# A nanobody against an enterococcal AcrR family regulator

The starting design was a nanobody that rested all three of its binding loops, CDR1, CDR2 and CDR3, on a mostly helical surface of an AcrR family transcriptional regulator from an unclassified Enterococcus. The structures described here were generated by computer, and the effects on binding were predicted from them rather than measured.

Target sequence: MVRTKKIYREHLLHGAYQLVVNDGFKHFHARNVAKQIQCSTQPIYREFENLKEFKDSLCVFIIQKVENFFKKHPIDDLDALSHTIAAYSKKYPKEFQRFFIEDNQCSEYLENYIRNHFEKVMKDSDYADMPQEKKDSTFKLFWYYTIGRLTLQTNQDMPQENCEHLLVSSK

Starting nanobody: QVQLVESGGGLVRTGGSLRLSCAASGSEVDIFSAKWYRQAPGLQREWIATIRFFGENDYASSVEGRFTGSRENEETVYLYLNNLEPEDTAVYYCEVLLWGESPPYWGQGTQVTVSS

Folding the sequences together gives this model.
Amino acid sequence: MVRTKKIYREHLLHGAYQLVVNDGFKHFHARNVAKQIQCSTQPIYREFENLKEFKDSLCVFIIQKVENFFKKHPIDDLDALSHTIAAYSKKYPKEFQRFFIEDNQCSEYLENYIRNHFEKVMKDSDYADMPQEKKDSTFKLFWYYTIGRLTLQTNQDMPQENCEHLLVSSK
Amino acid sequence: QVQLVESGGGLVRTGGSLRLSCAASGSEVDIFSAKWYRQAPGLQREWIATIRFFGENDYASSVEGRFTGSRENEETVYLYLNNLEPEDTAVYYCEVLLWGESPPYWGQGTQVTVSS
Repeated sequence: MVRTKKIYREHLLHGAYQLVVNDGFKHFHARNVAKQIQCSTQPIYREFENLKEFKDSLCVFIIQKVENFFKKHPIDDLDALSHTIAAYSKKYPKEFQRFFIEDNQCSEYLENYIRNHFEKVMKDSDYADMPQEKKDSTFKLFWYYTIGRLTLQTNQDMPQENCEHLLVSSK
Repeated sequence: QVQLVESGGGLVRTGGSLRLSCAASGSEVDIFSAKWYRQAPGLQREWIATIRFFGENDYASSVEGRFTGSRENEETVYLYLNNLEPEDTAVYYCEVLLWGESPPYWGQGTQVTVSS
């Protein structure tokens, strides 16, 4: 019984994923998802209370996919985290564009996911005693630098720069 | 262009084991789910296993406990066939649903023959 419900829920989320990757969140409506998976809107509202819940569930669904990629990479410093994000963007360029760059609908979920990795790295580093307010600012700089670099890096055949040196080296 | 390659079939004695492989190749090919089917001579195609990106795999009662599915990576799934019996003789097919794609892809099948 529960397994049957979970299977159907994953089918709806896969259809929503397909729609967003191909067409973007501007087309994310129950009617369009139903068309994508060739069903009526009734199964969608049976599984999800409303469109916001459906969208939130899709964001969680995407984070699970991102985690499956990230868990295969050792992330023991900020450079490793930055390199992992870069590797993800190269392997899944459409996902990266839709969910990390263009989409404000899942941005809080994805930012928090990356922040959790950042916080673990900082806790195990020489910067463990950095005040939380400064860690928060440093994370925002790390995030914007990483996203900006990946968005603008089109004519470079270079390894990534050392993010840790750039962001935390000043005393 | 996506290509699906099945392998691992063959002739094996009763009680033997085989590992079937189903690999997708192409740009941006991540398996969301894979299903294994088999078709014995004169019978209809039978679902035997579903291997998921998340969560537990499902198995038909006829193979549960003997067959185990797993993922090698994002592009490849396996089906381990253990304690094989002559009744398991069939052509085994995989059906692969990729992330962001519909409909699923089918392999050409791989023959498994279990001798007495």

Residues are numbered sequentially along each chain, not by an antibody scheme. In CDR1, Asp30 formed a salt bridge with target Lys65 and a hydrogen bond with Tyr92, while Phe32 lay against target Glu10, His14 and Phe61. CDR2 set Phe53 against target Lys65 and Asn68, and Phe54 against target Phe61 and Gln64. In CDR3, Trp99 met target Tyr17, Phe61 and Lys65, and the neighboring backbone hydrogen-bonded to target His14 and Gln18.

Each new design was made from the best one so far, called the template.

## Around the CDR1 and CDR2 contacts

The first design changed binder Arg52 to Tyr and Leu98 to Tyr, and was expected to be a much weaker binder than the template. Arg52 had leaned on target Ile7, and the Leu98 backbone had bonded to target His14. The variant could not be placed reliably on the target, so crowding by the new rings was only a possible explanation.

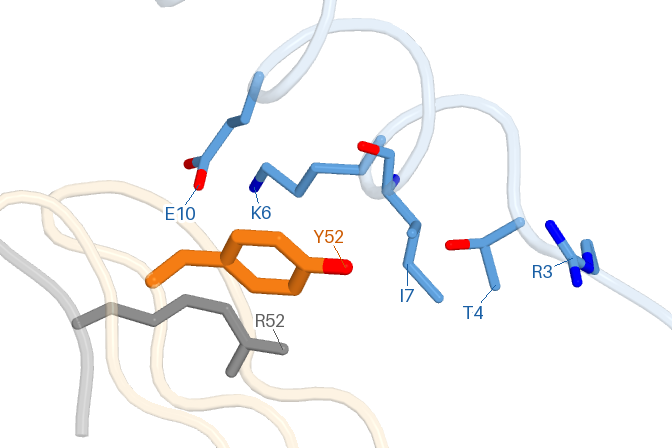
Arg52 to Tyr, with the old side chain in gray, the new one in orange, and target residues including Ile7 and Glu10 in blue. Only one of the repeated predictions is pictured each time, with dashes for its possible hydrogen bonds; some don't hold up in repeat predictions, and the text doesn't count them.

Changing binder Asp58 to Glu and Leu97 to Thr gave what was expected to be a weaker binder. Glu58 kept the negative charge but lost the salt bridge to target Arg3, only grazing Tyr8. The smaller Thr97 gave up most of leucine's contact with target His14. Either loss could have mattered.

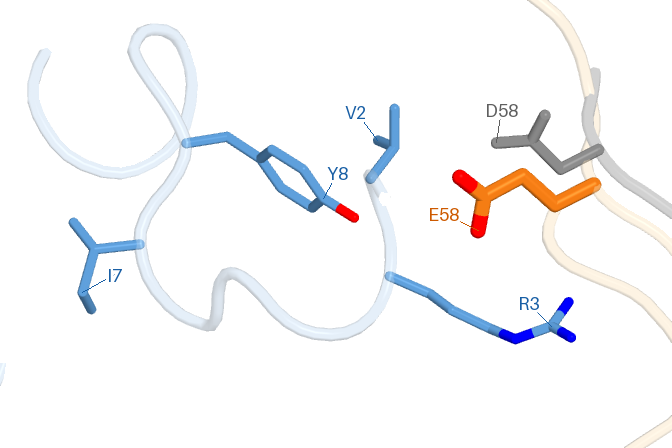
Asp58 to Glu beside target Arg3, Ile7 and Tyr8.

With Asp30 to Gln and Glu101 to Ser, the nanobody was expected to be a far weaker binder. No dependable model of the complex emerged. Glu101 had only brushed target His14 and Gln18, so the likelier cost was at position 30, where a neutral amide could not reproduce the salt bridge to target Lys65.

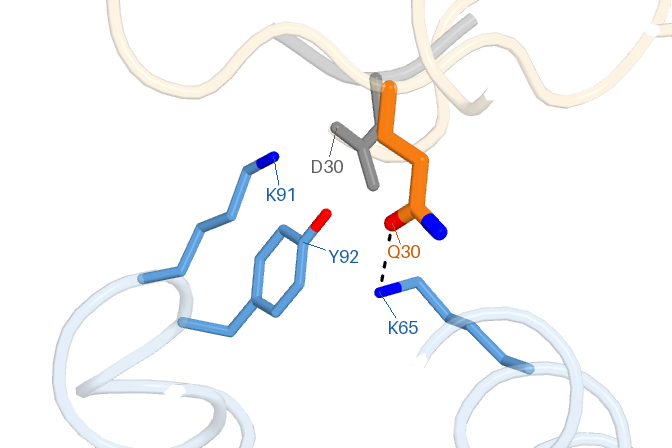
Asp30 to Gln near target Lys65, Lys91 and Tyr92.

Binder substitutions Arg52 to Val and Asn57 to Asp were expected to make a weaker binder. Val52 traded contact with target Ile7 for a faint touch on His11, and position 57 lost its slight contact with target Arg3. Binder Phe32 and Ser33 gained contacts with target His11, but Asp30 no longer rested against target Tyr92.

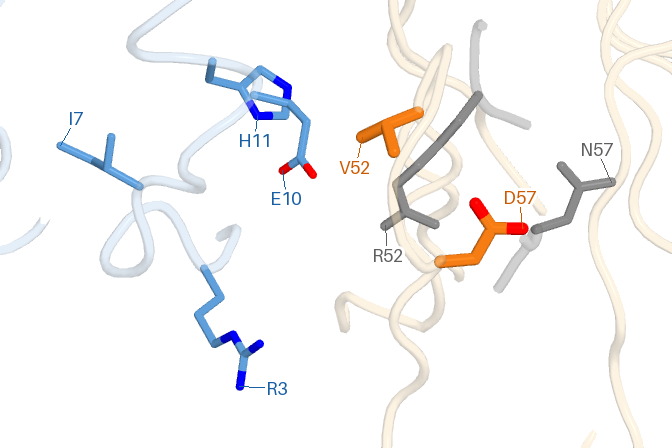
Arg52 to Val and Asn57 to Asp with target Arg3, Ile7 and His11.

Next came binder Phe32 to Leu and Glu56 to Gln, a design expected to be a much weaker binder. Its position on the target was uncertain. Glu56 had made no consistent contact, whereas Phe32 had sat among target Glu10, His14 and Phe61, suggesting that leucine was a poor substitute for the broad, flat ring.

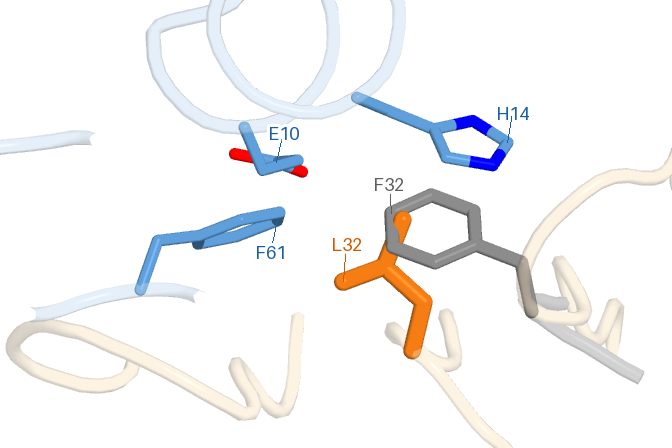
Phe32 to Leu among target Glu10, His14 and Phe61.

A nanobody carrying Phe53 to Leu and Ser102 to Ile was also expected to be a much weaker binder. Phe53 had lain along target Lys65 and Asn68, and Ser102 had just reached target Gln18. Losing a ring or putting a greasy group beside a polar one might have hurt, but there was no trustworthy structure to check.

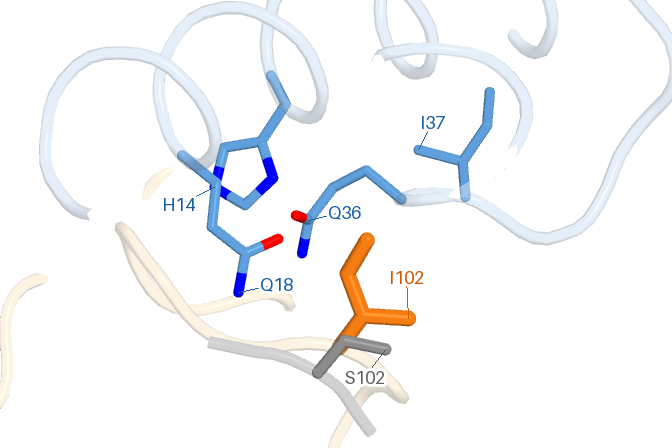
Ser102 to Ile near target His14, Gln18 and Gln36.

The design combining binder Arg52 to Ser and Phe54 to Gln was expected to be a stronger binder, and became the template. Ser52 only skimmed target Ile7 and Glu10. Gln54 kept phenylalanine's contacts with target Phe61 and Gln64, added a hydrogen bond to Gln64, and lay against target Glu10, bonding to it through the backbone.

Binder Phe53 also gained a backbone bond to Glu10, leaving target Asn68 for Phe61 and Gln64, while Gly100 lost its bond to target Gln18. A smaller residue at 52 and a polar one at 54 may together have let CDR2 settle more snugly.

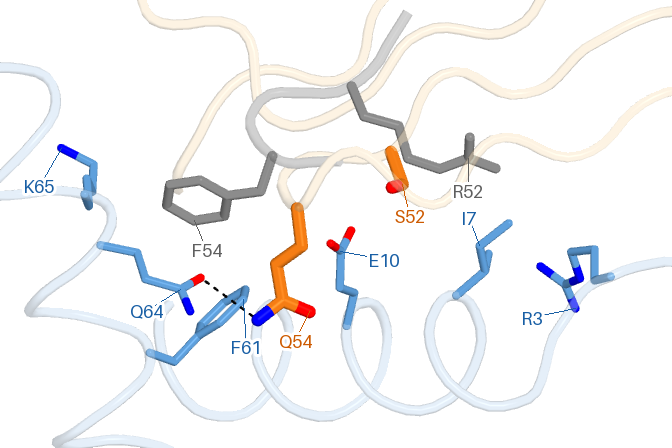
Phe54 to Gln and Arg52 to Ser with target Ile7, Glu10, Phe61 and Gln64.

## CDR3 and the helix around target His14

Changing binder Glu56 to Ser and Gly100 to Leu was expected to give a stronger binder again, and both substitutions were kept. In the template, Glu56 had formed a salt bridge with target Lys6, and serine retained contact without the charge. Leu100 reached target Tyr17, Val21 and Glu95. Glycine's backbone bond to target His14 disappeared, but the Trp99 backbone now bonded to His14 and Gln18. Covering the nonpolar surface of Tyr17 and Val21 plausibly outweighed the losses, which included packing between binder Glu74 and target Lys72.

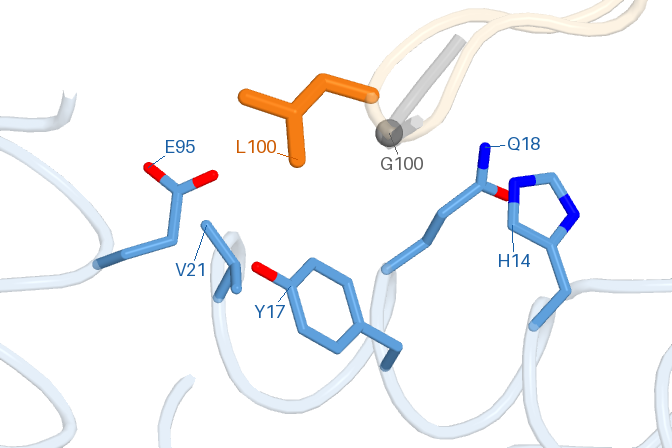
Gly100 to Leu beside target Tyr17, Val21 and Glu95.

After Glu28 to Ile and Ser102 to Asn, the nanobody was expected to be a stronger binder, and it took over as the template. Position 28 went from grazing target Lys94 to making no lasting contact. Asn102 turned serine's light touch on target Gln18 into a hydrogen bond, a possible source of the gain. Elsewhere, binder Glu101 lost a backbone bond to Gln18, and Asp30 lost its hydrogen bond to target Tyr92 and came near the similarly charged target Glu95.

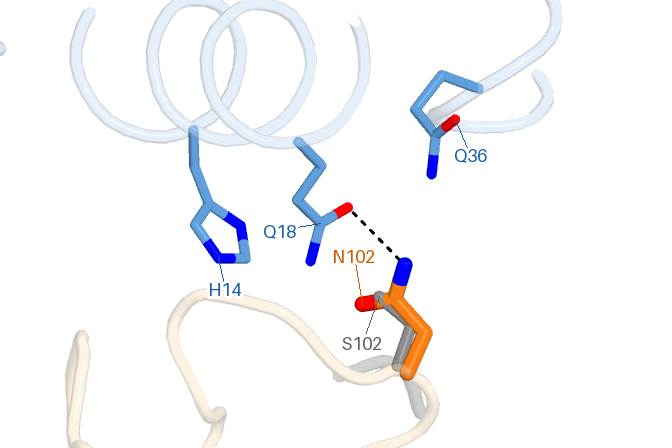
Ser102 to Asn with target His14, Gln18 and Gln36.

Binder Ser33 to Glu and Trp99 to Phe left the expected binding about the same, so the template stayed. Glu33 hydrogen-bonded to target His11, where serine had made no regular contact. Phe99 preserved the backbone bonds and the contacts with target Tyr17, Phe61 and Lys65, though it no longer lay against His14. Either the smaller ring sufficed, or a gain and a loss cancelled.

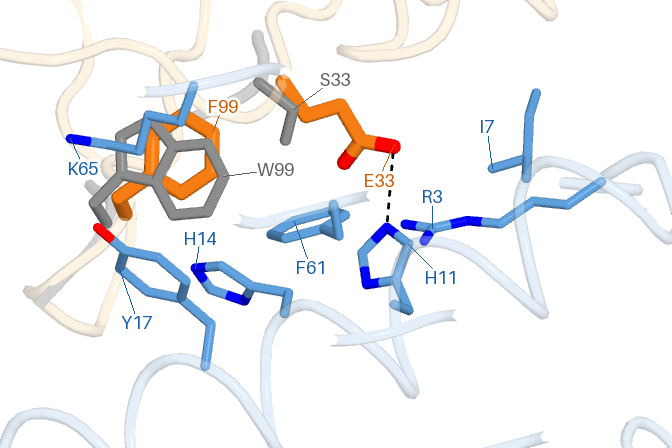
Trp99 to Phe and Ser33 to Glu with target His11, His14, Tyr17 and Phe61.

Pairing binder Gln54 to Ile with Trp99 to Gln produced what was expected to be a far weaker binder. Ile54 still touched target Glu10 but lost glutamine's hydrogen bonds and its contacts with Phe61 and Gln64. Gln99 kept the same partners that phenylalanine had, although a flexible amide probably covered them less well than a ring.

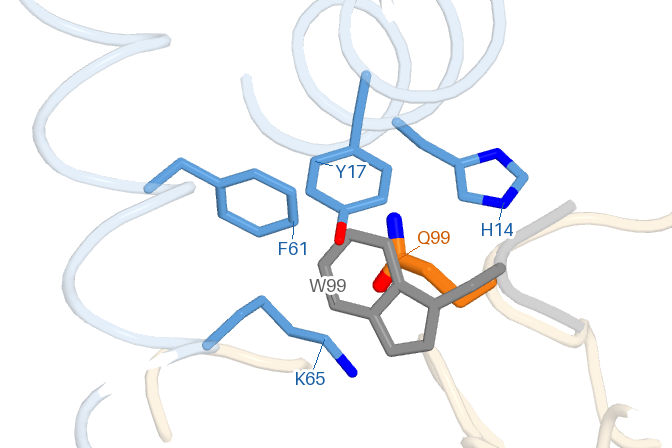
Trp99 to Gln among target His14, Tyr17, Phe61 and Lys65.

## The surface around target Phe61 and Lys65

With Asp30 to Met and Glu101 to Asn, the nanobody was expected to be a much weaker binder. It had no convincing placement on the target. Glu101 had been only marginally in contact with target Gln18, so suspicion again fell on removing the charge that paired with target Lys65.

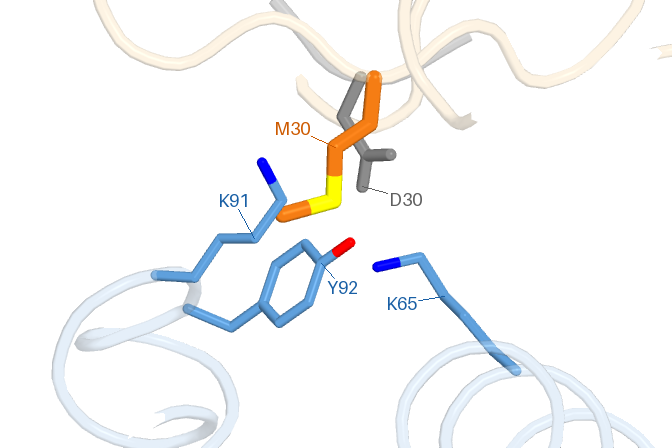
Asp30 to Met, overlaid on the template's pose, near target Lys65, Lys91 and Tyr92.

Binder Phe32 to Ser and Phe53 to Trp were together expected to yield a far weaker binder. Ser32 still met target His14 but no longer reached Glu10 or Phe61, and binder Glu64 lost a salt bridge to target Arg3. Trp53 kept phenylalanine's contacts and added target Asn68, which pointed to the missing ring at 32 without ruling out strain from the larger one at 53.

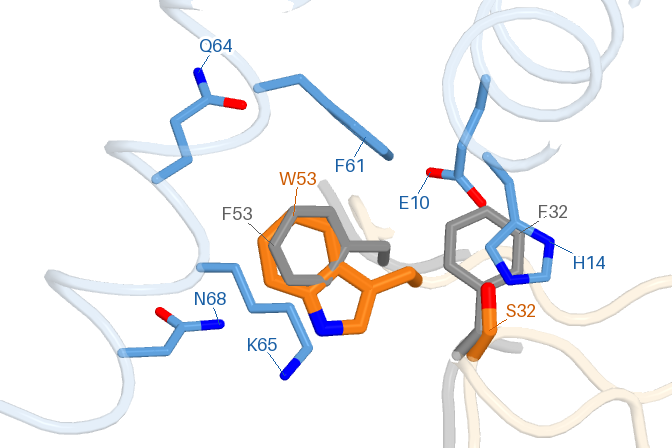
Phe53 to Trp and Phe32 to Ser with target Glu10, His14, Phe61 and Asn68.

The design with binder Phe53 to Tyr and Asp58 to Tyr was expected to be a weaker binder. Tyr53 gained a hydrogen bond to target Asn68 but stopped resting on Gln64 and Lys65. Tyr58 lay against target Arg3 and Ile7, where aspartate had by then only skimmed Thr4 and Ile7. The new contacts may not have repaid the packing lost at 53.

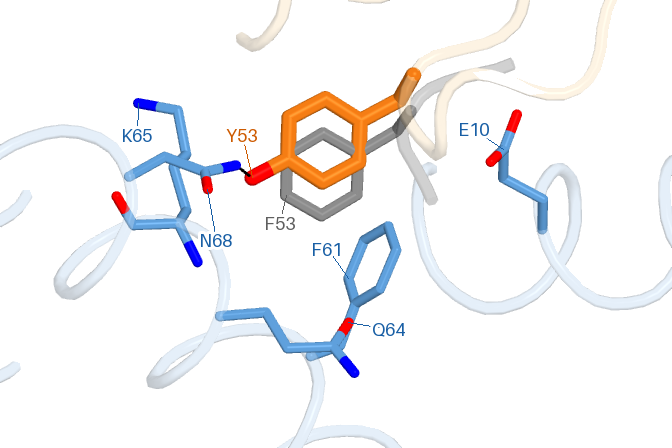
Phe53 to Tyr beside target Phe61, Gln64, Lys65 and Asn68.

When binder Phe32 to Ser was combined with Trp99 to Gln, a much weaker binder was expected. The complex could not be modelled with confidence. Both rings had touched target His14 and Phe61, so replacing them with smaller polar groups probably removed much of the central packing.

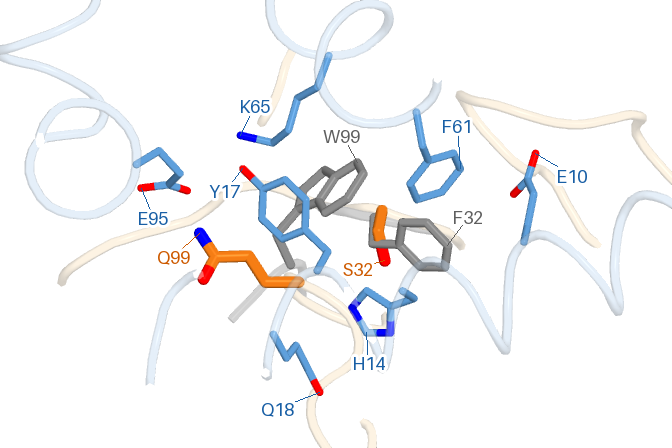
Trp99 to Gln and Phe32 to Ser, overlaid on the template's pose, with target His14, Tyr17 and Phe61.

Binder Gln54 to Phe and Leu100 to Gly, both returns to starting residues, were expected to make a far weaker binder. Phe54 touched the same target residues as glutamine but without its hydrogen bonds, and binder Phe53 lost its hold on target Glu10 and Phe61. Gly100 regained backbone bonds to target His14 and Gln18 but gave up Tyr17 and Val21. Either reversal could have contributed.

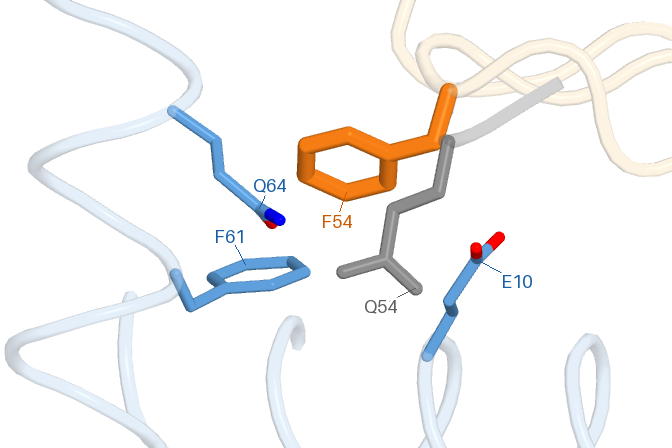
Gln54 to Phe with target Glu10, Phe61 and Gln64.

A nanobody with Asp30 to Arg and Leu100 to Gly was expected to be a much weaker binder. No reliable bound structure was found. Arginine would have put a positive charge beside target Lys65, and glycine removed the side chain covering target Tyr17 and Val21, so both were plausible causes.

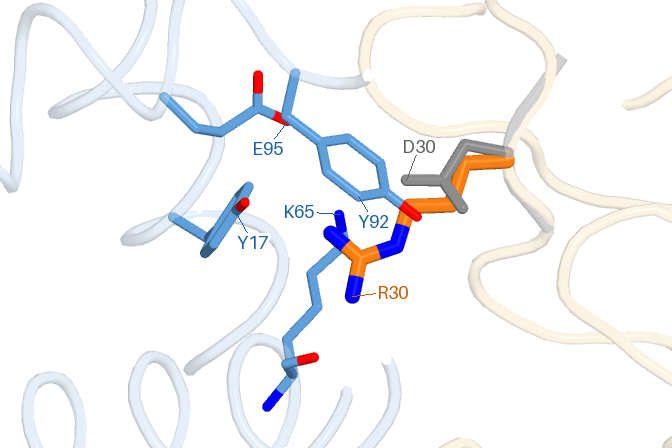
Asp30 to Arg, overlaid on the template's pose, near target Lys65, Tyr92 and Glu95.

## The whole interface

The best design overall carried Glu28 to Ile, Arg52 to Ser, Phe54 to Gln, Glu56 to Ser, Gly100 to Leu and Ser102 to Asn. It was expected to be a much stronger binder than the starting nanobody, and its interface was modelled with confidence.

Final nanobody: QVQLVESGGGLVRTGGSLRLSCAASGSIVDIFSAKWYRQAPGLQREWIATISFQGSNDYASSVEGRFTGSRENEETVYLYLNNLEPEDTAVYYCEVLLWLENPPYWGQGTQVTVSS

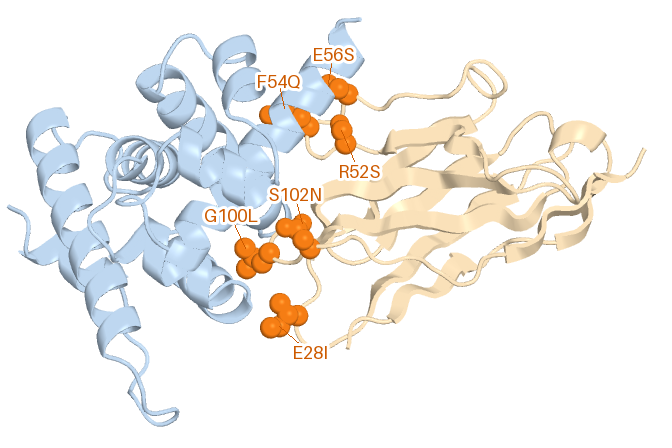
The final complex, with the target in pale blue, the binder in pale orange and the side chains that differ from the start as orange spheres.

Because substitutions came in pairs, the preferences of single positions remained inferences. The predictions favored an aromatic core around target Phe61, built from binder Phe32, Phe53 and Trp99, with phenylalanine tolerated at 99 alongside Glu33. They also favored Asp30 opposite target Lys65, despite the nearby negative charge of target Glu95.

Around that core, the favored binder had a small serine at 52, glutamine at 54 to hydrogen-bond with target Glu10 and Gln64, leucine at 100 to cover target Tyr17 and Val21, and asparagine at 102 to reach target Gln18. Its CDR3 backbone stayed bonded to target His14 and Gln18.

The predictions argued against a neutral or positive residue at binder position 30, losing the ring at 32 or 99, replacing Phe53 even with another aromatic, a hydrophobic side chain at 54, and glycine at 100.